The starting design was a 116-residue nanobody, modelled against a STAS/SEC14 domain-containing protein from Aequorivita. All structures and binding outcomes described here came from computation, and none was measured.

Target sequence: MEPNNIKLSFGTARIYGNIVEIIIDEGTVFHQGSLKELFNLFDTHFPDENFGYISNRLNDYSIDLSPALYQSFHKNLTAVAALCYSEISYKNAMFEKAFYKHKPFDAFKDYDQAIKWIKTYL

Starting nanobody: QVQLVESGGGLVQPGGRLRLSCAASGFTRRLIMMQWYRQSPGTERELVAAILVGVDLTDYGDSVKGRFTISRDNAKTTVYLEMNSLKPEDTATYYCSAFRTLKVYWGRGTQVTVSS

This is the structural model for those sequences.
């Protein structure tokens, strides 16, 4: 397995098959420009293809998006997995899950479990 | 030093209203989520309301939905809990919590007592 490592203004993307993993940089405020950059990445690497998204929660960051933008989804994105490294991060992701109405979202502490879950939606 | 300070608690009659405030200070980075919890003696803390600060999405515990409203100021430094149609069952210490991705912070609590 050899992922493509892509540097973004707000973090790093790793792409393997039909899965994109995003690691947001420490201290980042993820905003509208970040979201646009992210969607452009999706269009470049998954043109007309379904893909899954792993939010790798290694770093501490925040989000500054309108509700509409926060809930906007790329048309070919099928599922989002939050990969969490502590009980606190896991519980925070599970609270976040309540706000996902249009795409499957779940939280995981185990990378292989997150991948397995994502693949059921590809 | 990071601090969360709740205020606005007190004694109120059934059917009454209260507005709780939670002032956040000392944070060098934006918060992701703020929440109100409550606890009566002998019980576990219960989630009352949550707001995703950056995106202003809200959710509520079933027992307060339709009666309580969580909101924040435009500067995102203070979060409010508007409590309407209060019942004796709402009597509890109300705690504010604030979340970053990897850390959680708690206030000291403010007492709300609903009785005739």
């Amino acid at each position: 397995m050899e992922p493509n490592n892509i540097k973004l203004s707000f973090g790093t993307a790793r792409i393997y098959g039909n899965i994109v993993e995003i690691i947001i940089d420490e201290g980042t405020v993820f905003h509208q420009g970040s979201l646009k950059e992210l969607f452009n990445l999706f269009d470049t690497h998954f043109p007309d293809e379904n893909f899954g998204y792993i939010s790798n929660r290694l770093n501490d960051y925040s989000i500054d998006l309108s509700p509409a933008l926060y809930q906007s989804f790329h048309k070919n994105l099928t599922a989002v997995a939050a990969l969490c490294y502590s009980e606190i991060s896991y519980k925070n992701a599970m609270f976040e899950k309540a706000f996902y109405k249009h795409k499957p979202f779940d939280a995981f502490k185990d990378y292989d479990q997150a991948i397995k879950w994502i693949k059921t939606y590809l | 030093q990071v601090q969360l300070v709740e205020s606005g608690g007190g004694l109120v009659q059934p059917g009454g209203r209260l507005r709780l405030s939670c002032a956040a200070s000392g944070f060098t980075r934006r918060l992701i989520m703020m929440q109100w919890y409550r606890q009566s003696p002998g019980t576990e803390r219960e989630l009352v309301a949550a707001i995703l600060v950056g995106v202003d999405l809200t959710d509520y515990g079933d027992s307060v939905k339709g009666r309580f409203t969580i909101s924040r100021d435009n500067a995102k430094t203070t979060v409010y809990l508007e409590m309407n149609s209060l019942k004796p069952e709402d009597t509890a210490t109300y705690y504010c919590s604030a979340f970053r991705t990897l850390k959680v912070y708690w206030g000291r609590g403010t007492q709300v007592t609903v009785s005739s």

Residues are numbered sequentially along each chain, not by an antibody scheme. The nanobody's CDR1 lay along a target loop, with Ile32 against the target's Tyr61 and Ser62, while its Arg29 and Arg30 formed salt bridges to the target's Glu26 and Asp64. In CDR2, Leu52, Val55 and Leu57 covered a patch around the target's Tyr70. CDR3 met the target's Asp60 through Arg100, Thr101 and Leu102, and also reached the target helix carrying Ile88 and Asn92. Each variant added one binder mutation to the running best and was compared with it.

## Variant 1: position 35

Mutating glutamine 35 to tyrosine, at the end of CDR1, was predicted to be harmful. The glutamine had only grazed the target's Phe95. With tyrosine, the complex could not be placed with confidence, so there were no reliable new contacts to explain the loss. The starting design remained the running best.

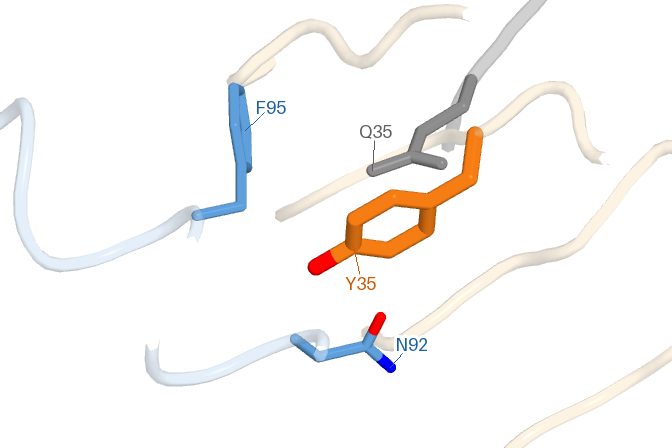
Glutamine 35 to tyrosine near the target's Asn92 and Phe95, with the old side chain gray, the new one orange and target residues blue. The close-ups each come from a single predicted structure, whose polar contacts are dashed; the text counts only contacts that most of the models share.

## Variant 2: position 101

Threonine 101 to glutamine, in CDR3, came out behind in the prediction. The threonine had rested against the target's Asp60 and hydrogen-bonded to it and to the backbone of Tyr61. The variant's pose was uncertain, but a longer side chain may fit poorly where a short one bonds at close range. Threonine stayed.

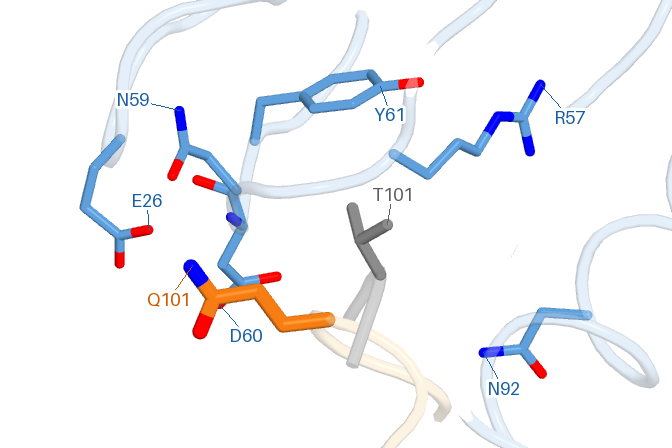
Threonine 101 to glutamine, laid onto the earlier design's pose, near the target's Asn59, Asp60 and Tyr61.

## Variant 3: position 32

Computed binding went up with isoleucine 32 to tryptophan in CDR1. Isoleucine had touched the target's Tyr61 and Ser62, whereas the larger ring kept Ser62 and extended to Ile63, Tyr70 and Glu96. The binder's Thr101 also gained hydrogen bonds to the target backbone. Bridging the target's loop and its neighbouring helices probably helped, and this variant became the running best.

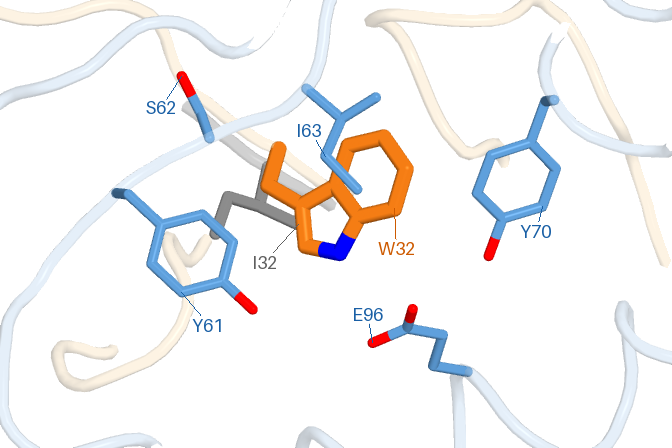
Isoleucine 32 to tryptophan among the target's Tyr61, Ser62, Ile63, Tyr70 and Glu96.

## Variant 4: position 31

Leucine 31 to isoleucine, also in CDR1, was predicted to be harmless but brought no gain. Leucine had brushed the target's Ser62, and isoleucine made no lasting contact. In the binder's framework, Leu47 gained contact with the target's Phe95 and Lys76 lost a salt bridge to its Asp64. Position 31 seemed peripheral, and leucine was retained.

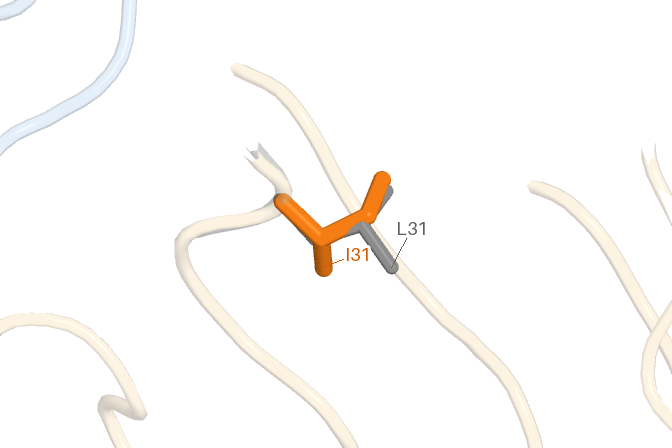
Leucine 31 to isoleucine, with no target residue close enough to be drawn.

## Variant 5: position 101

With threonine 101 to leucine, computed binding went down sharply. The threonine in this CDR3 position had been hydrogen-bonded to the target's Asn59, Asp60, Tyr61 and Asn92 through its side chain and backbone. Leucine is bulkier and has no hydroxyl, so it probably disrupted that network, although no dependable pose emerged to confirm this. The mutation was dropped.

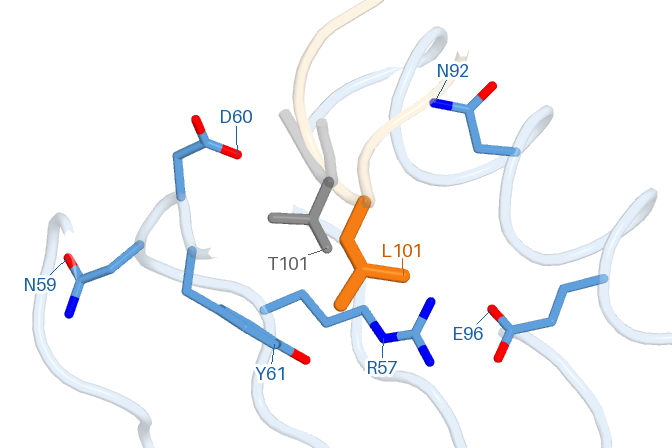
Threonine 101 to leucine beside the target's Asn59, Asp60, Tyr61 and Asn92.

## Variant 6: position 33

Methionine 33 to valine, in CDR1, came out about level in the prediction. Methionine had lain against the target's Phe95 and Phe99. The shorter valine reached only Phe95, which the binder's Ala50 now touched as well. A smaller hydrophobic residue was apparently enough here, but the running best kept methionine.

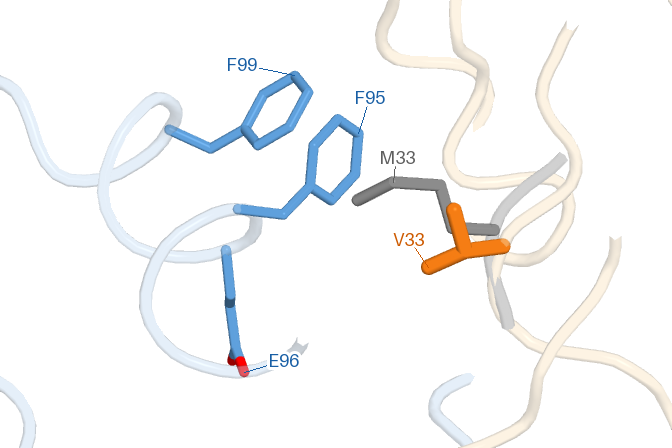
Methionine 33 to valine facing the target's Phe95, Glu96 and Phe99.

## Variant 7: position 100

Changing arginine 100 to serine in CDR3 left computed binding essentially unchanged. Arginine had formed a salt bridge with the target's Asp60, touched Tyr61 and hydrogen-bonded to Ser62. Serine hydrogen-bonded to Asp60 instead and kept the backbone bond to the target's Asn92. The small hydroxyl seemed an adequate substitute for the charge, but the mutation was not adopted.

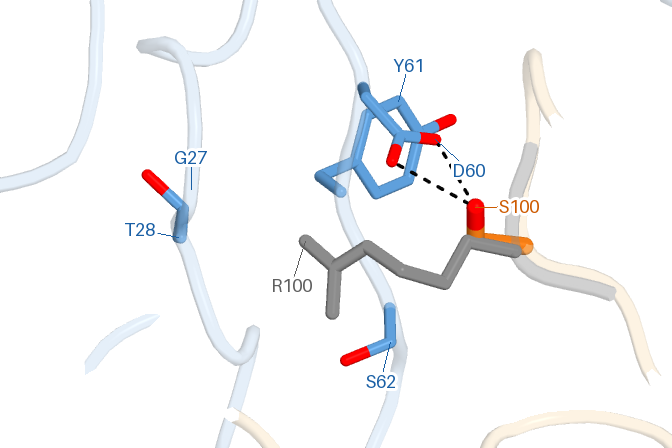
Arginine 100 to serine near the target's Asp60, Tyr61 and Ser62.

## Variant 8: position 99

Phenylalanine 99 to arginine, in CDR3, was predicted to be helpful. The ring had sat against the target's Asn92 and Phe95. Arginine preserved both contacts and added a hydrogen bond to Asn92, as did the backbone of the binder's Lys103. A long side chain with a polar tip appeared to suit this partly aromatic, partly polar helix face. The variant took over as the running best.

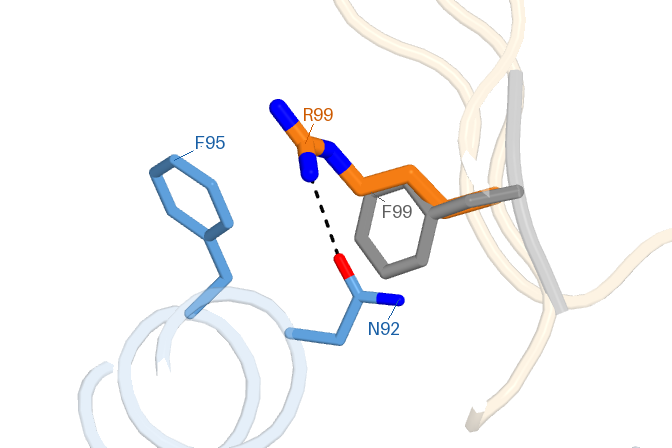
Phenylalanine 99 to arginine beside the target's Asn92 and Phe95.

## Variant 9: position 57

Shortening leucine 57 to valine in CDR2 sent computed binding down. Leucine had spanned the target's Tyr70, Gln71 and Phe99, but valine reached only Phe99. The extra length was probably needed to cover this largely hydrophobic patch, and leucine stayed.

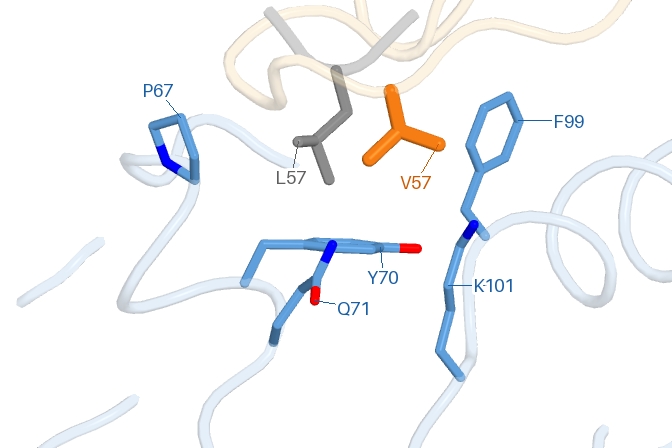
Leucine 57 to valine near the target's Pro67, Tyr70, Gln71 and Phe99.

## Variant 10: position 100

Arginine 100 to serine, now with arginine at binder position 99, came out ahead in the prediction. As before, a salt bridge to the target's Asp60 gave way to a hydrogen bond. This time the binder's Arg30 moved against Asp60 and took over the salt bridge to the target's Glu26 from Arg29, whose backbone bonded to the target's Ser62.

The same mutation had been neutral beside phenylalanine, so its predicted value depended on its neighbour, perhaps because adjacent arginines crowded or repelled each other. Serine was carried forward.

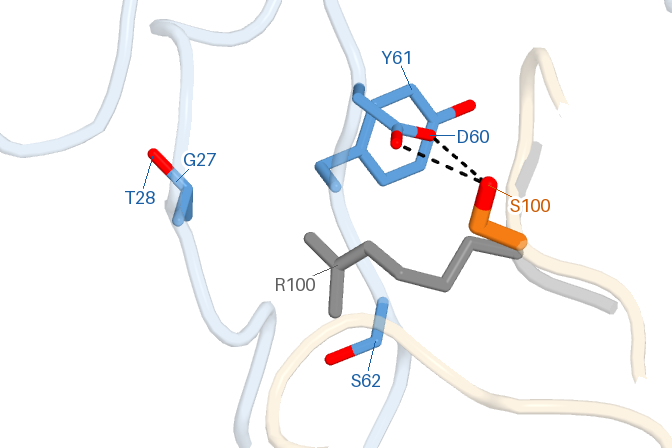
Arginine 100 to serine alongside the target's Gly27, Asp60, Tyr61 and Ser62.

## Variant 11: position 54

Glycine 54 to alanine, in CDR2, was predicted to be very harmful. Glycine had made a backbone-to-backbone hydrogen bond with the target's Leu65. Alanine lost it and touched the target's Asp64 instead, while the CDR1 arginines changed partners. Even a methyl group may have prevented the close approach, or the backbone shape, that this bond required. Glycine was kept.

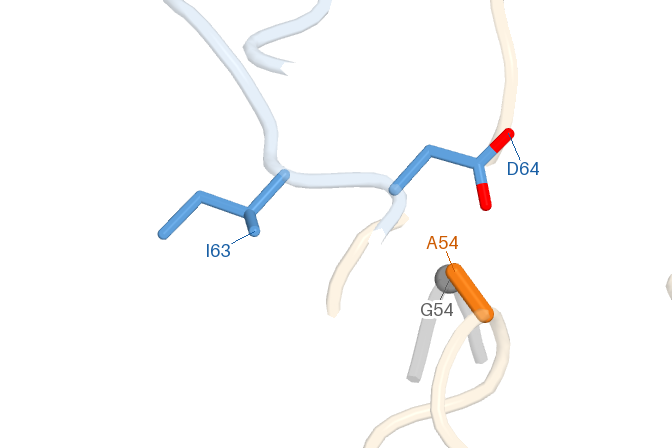
Glycine 54 to alanine next to the target's Ile63 and Asp64.

## Variant 12: position 101

The prediction put threonine 101 to serine behind the running best. Serine still hydrogen-bonded extensively to the target's loop from Asn59 to Tyr61, but lacked threonine's contact with the target's Arg57 and its backbone bond to Asn92. A hydroxyl alone was evidently not enough, and threonine's methyl may have filled space and steadied CDR3. Serine was rejected.

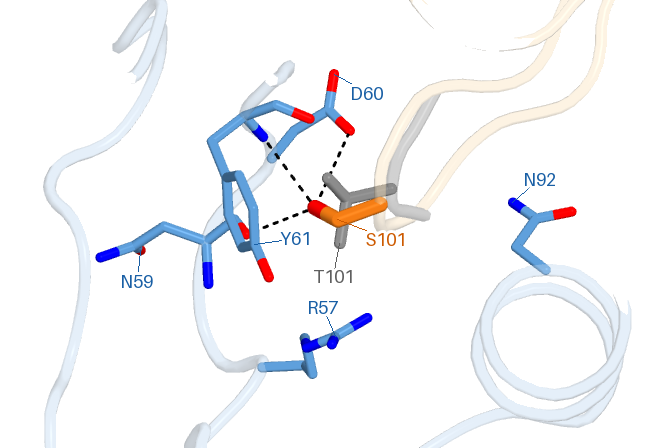
Threonine 101 to serine among the target's Arg57, Asn59, Asp60, Tyr61 and Asn92.

## Variant 13: position 99

Computed binding went down when CDR3 was mutated from arginine 99 to leucine. Leucine still lay against the target's Asn92 and Phe95, but could not hydrogen-bond to Asn92 through its side chain. Phenylalanine had the same limitation, which suggested that arginine's polar tip was what mattered. Arginine remained in place.

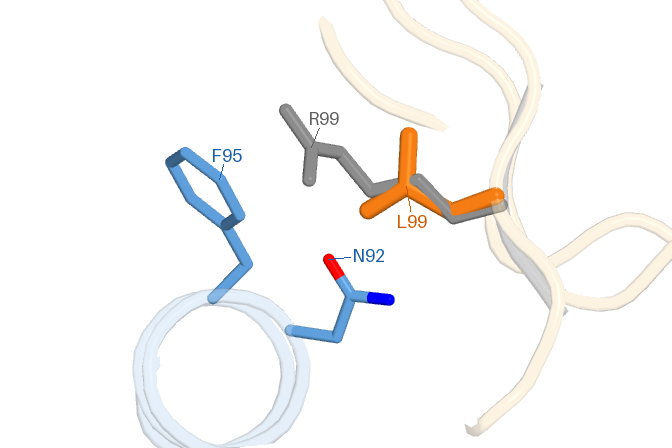
Arginine 99 to leucine facing the target's Asn92 and Phe95.

## Variant 14: position 100

Serine 100 to aspartate was predicted to be harmful. This CDR3 residue kept its backbone bond to the target's Asn92 but lost the hydrogen bond to Asp60. Serine and arginine can both donate a hydrogen bond to that carboxylate, whereas aspartate would tend to repel it. The running best kept serine.

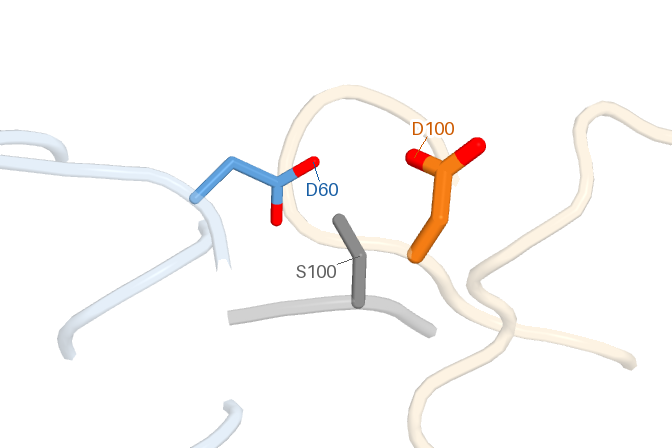
Serine 100 to aspartate near the target's Asp60.

## Variant 15: position 101

Threonine 101 to aspartate came out far behind in the prediction. Threonine's contacts with the target's Arg57, Asp60, Tyr61 and Asn92 disappeared, leaving the new negative charge close to that of Asp60. Repulsion probably compounded the loss of the hydrogen bonds, and the variant was discarded.

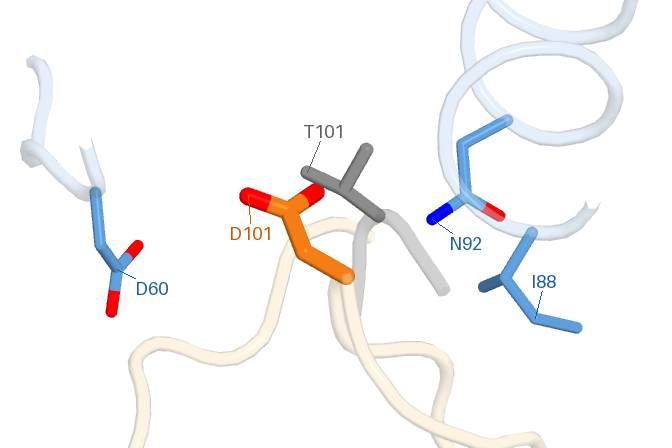
Threonine 101 to aspartate, with the old binder laid onto the new pose, near the target's Asp60, Ile88 and Asn92.

## Variant 16: position 32

For tryptophan 32 to lysine in CDR1, computed binding went up. By this stage the tryptophan touched only the target's Ser62 and Glu96. Lysine ran along Tyr61, Ser62 and Ile63, hydrogen-bonded to Tyr61 and formed a salt bridge with Glu96. Those gains apparently outweighed the nearby positive charge of the target's Arg57. Like tryptophan, lysine reached farther than the original isoleucine, and it added a complementary charge. This variant became the running best.

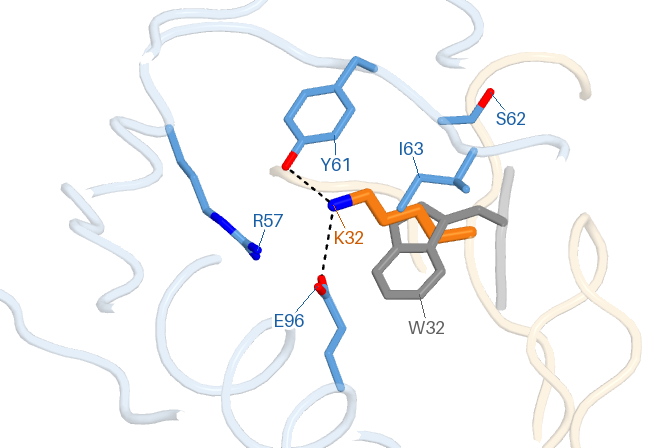
Tryptophan 32 to lysine among the target's Arg57, Tyr61, Ser62, Ile63 and Glu96.

## Variant 17: position 30

Arginine 30 to serine, in CDR1, made no appreciable difference to the prediction. Serine gave up the salt bridge to the target's Glu26 but still touched Asp60, and the binder's Arg29 gained a hydrogen bond to the backbone of the target's Gly27. The salt bridge seemed dispensable or easily compensated for. The running best was unchanged.

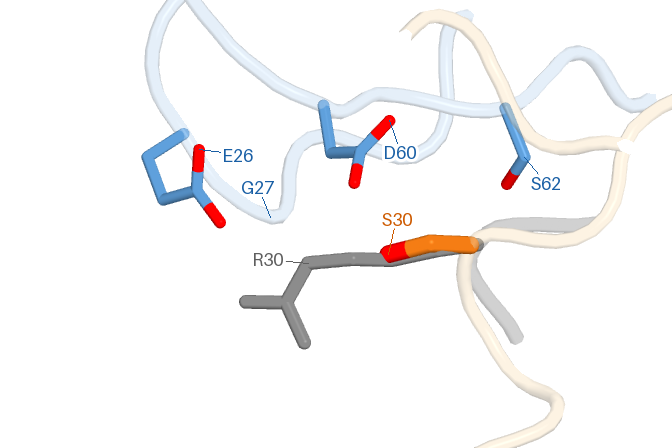
Arginine 30 to serine near the target's Glu26, Gly27, Asp60 and Ser62.

## Variant 18: position 101

Threonine 101 to glutamine, made on the current running best, was again predicted to be harmful. This time it could be placed, and glutamine hydrogen-bonded to the target's Arg57 and Tyr61. However, threonine's bond to the Tyr61 backbone and its backbone bond to the target's Ser89 were gone, and the binder's Lys32 lost its hydrogen bond to Tyr61. The longer side chain may have intruded on the lysine's site. Threonine stayed.

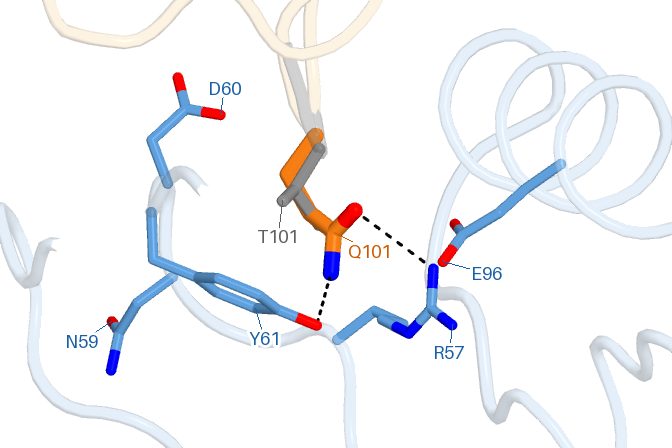
Threonine 101 to glutamine beside the target's Arg57, Asp60, Tyr61 and Glu96.

## Variant 19: position 55

Valine 55 to glutamate, in CDR2, brought computed binding down steeply. Glutamate kept valine's contact with the target's Tyr70 and added Pro67, but the binder's Gly54 lost its backbone bond to the target's Leu65, and Leu57 came away from Pro67. A charge on this hydrophobic patch probably unseated the loop. The mutation was not kept.

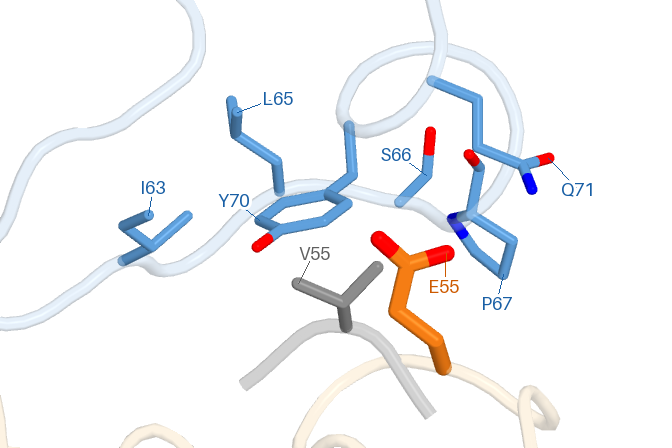
Valine 55 to glutamate near the target's Leu65, Pro67 and Tyr70.

## The final design

The best design overall was variant 16, which carried isoleucine 32 to lysine (by way of tryptophan), phenylalanine 99 to arginine and arginine 100 to serine. It came out far ahead of the start in the prediction, with a confidently modelled interface.

Final nanobody: QVQLVESGGGLVQPGGRLRLSCAASGFTRRLKMMQWYRQSPGTERELVAAILVGVDLTDYGDSVKGRFTISRDNAKTTVYLEMNSLKPEDTATYYCSARSTLKVYWGRGTQVTVSS

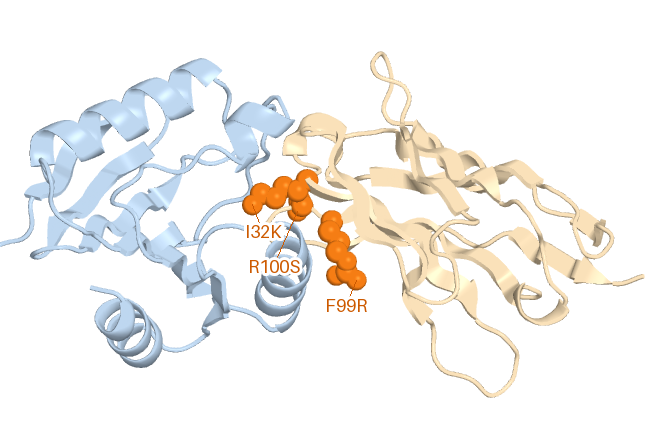
The whole final complex, with the target pale blue, the binder pale orange and the side chains that differ from the start as orange spheres.

## What the predictions favored

Against the target's loop around Asp60 and Tyr61, the predictions favored small hydroxyl-bearing residues in CDR3. Threonine at binder position 101 outperformed glutamine, leucine, serine and aspartate. Serine suited position 100 once position 99 was arginine, whose side chain could both lie against the target's Phe95 and hydrogen-bond to its Asn92. In CDR1, position 32 did best with lysine, long enough to follow the target's loop and pair with its Glu96.

In CDR2, the predictions favored glycine at 54 for the backbone bond to the target's Leu65, with hydrophobic valine at 55 and leucine at 57 over the patch around the target's Tyr70. Binder positions 30, 31 and 33 each tolerated the substitution tried. The changes to avoid were acidic residues near the target's Asp60 or on its Tyr70 patch, a side chain at 54, a shorter one at 57, a purely hydrophobic one at 99, and tyrosine at 35.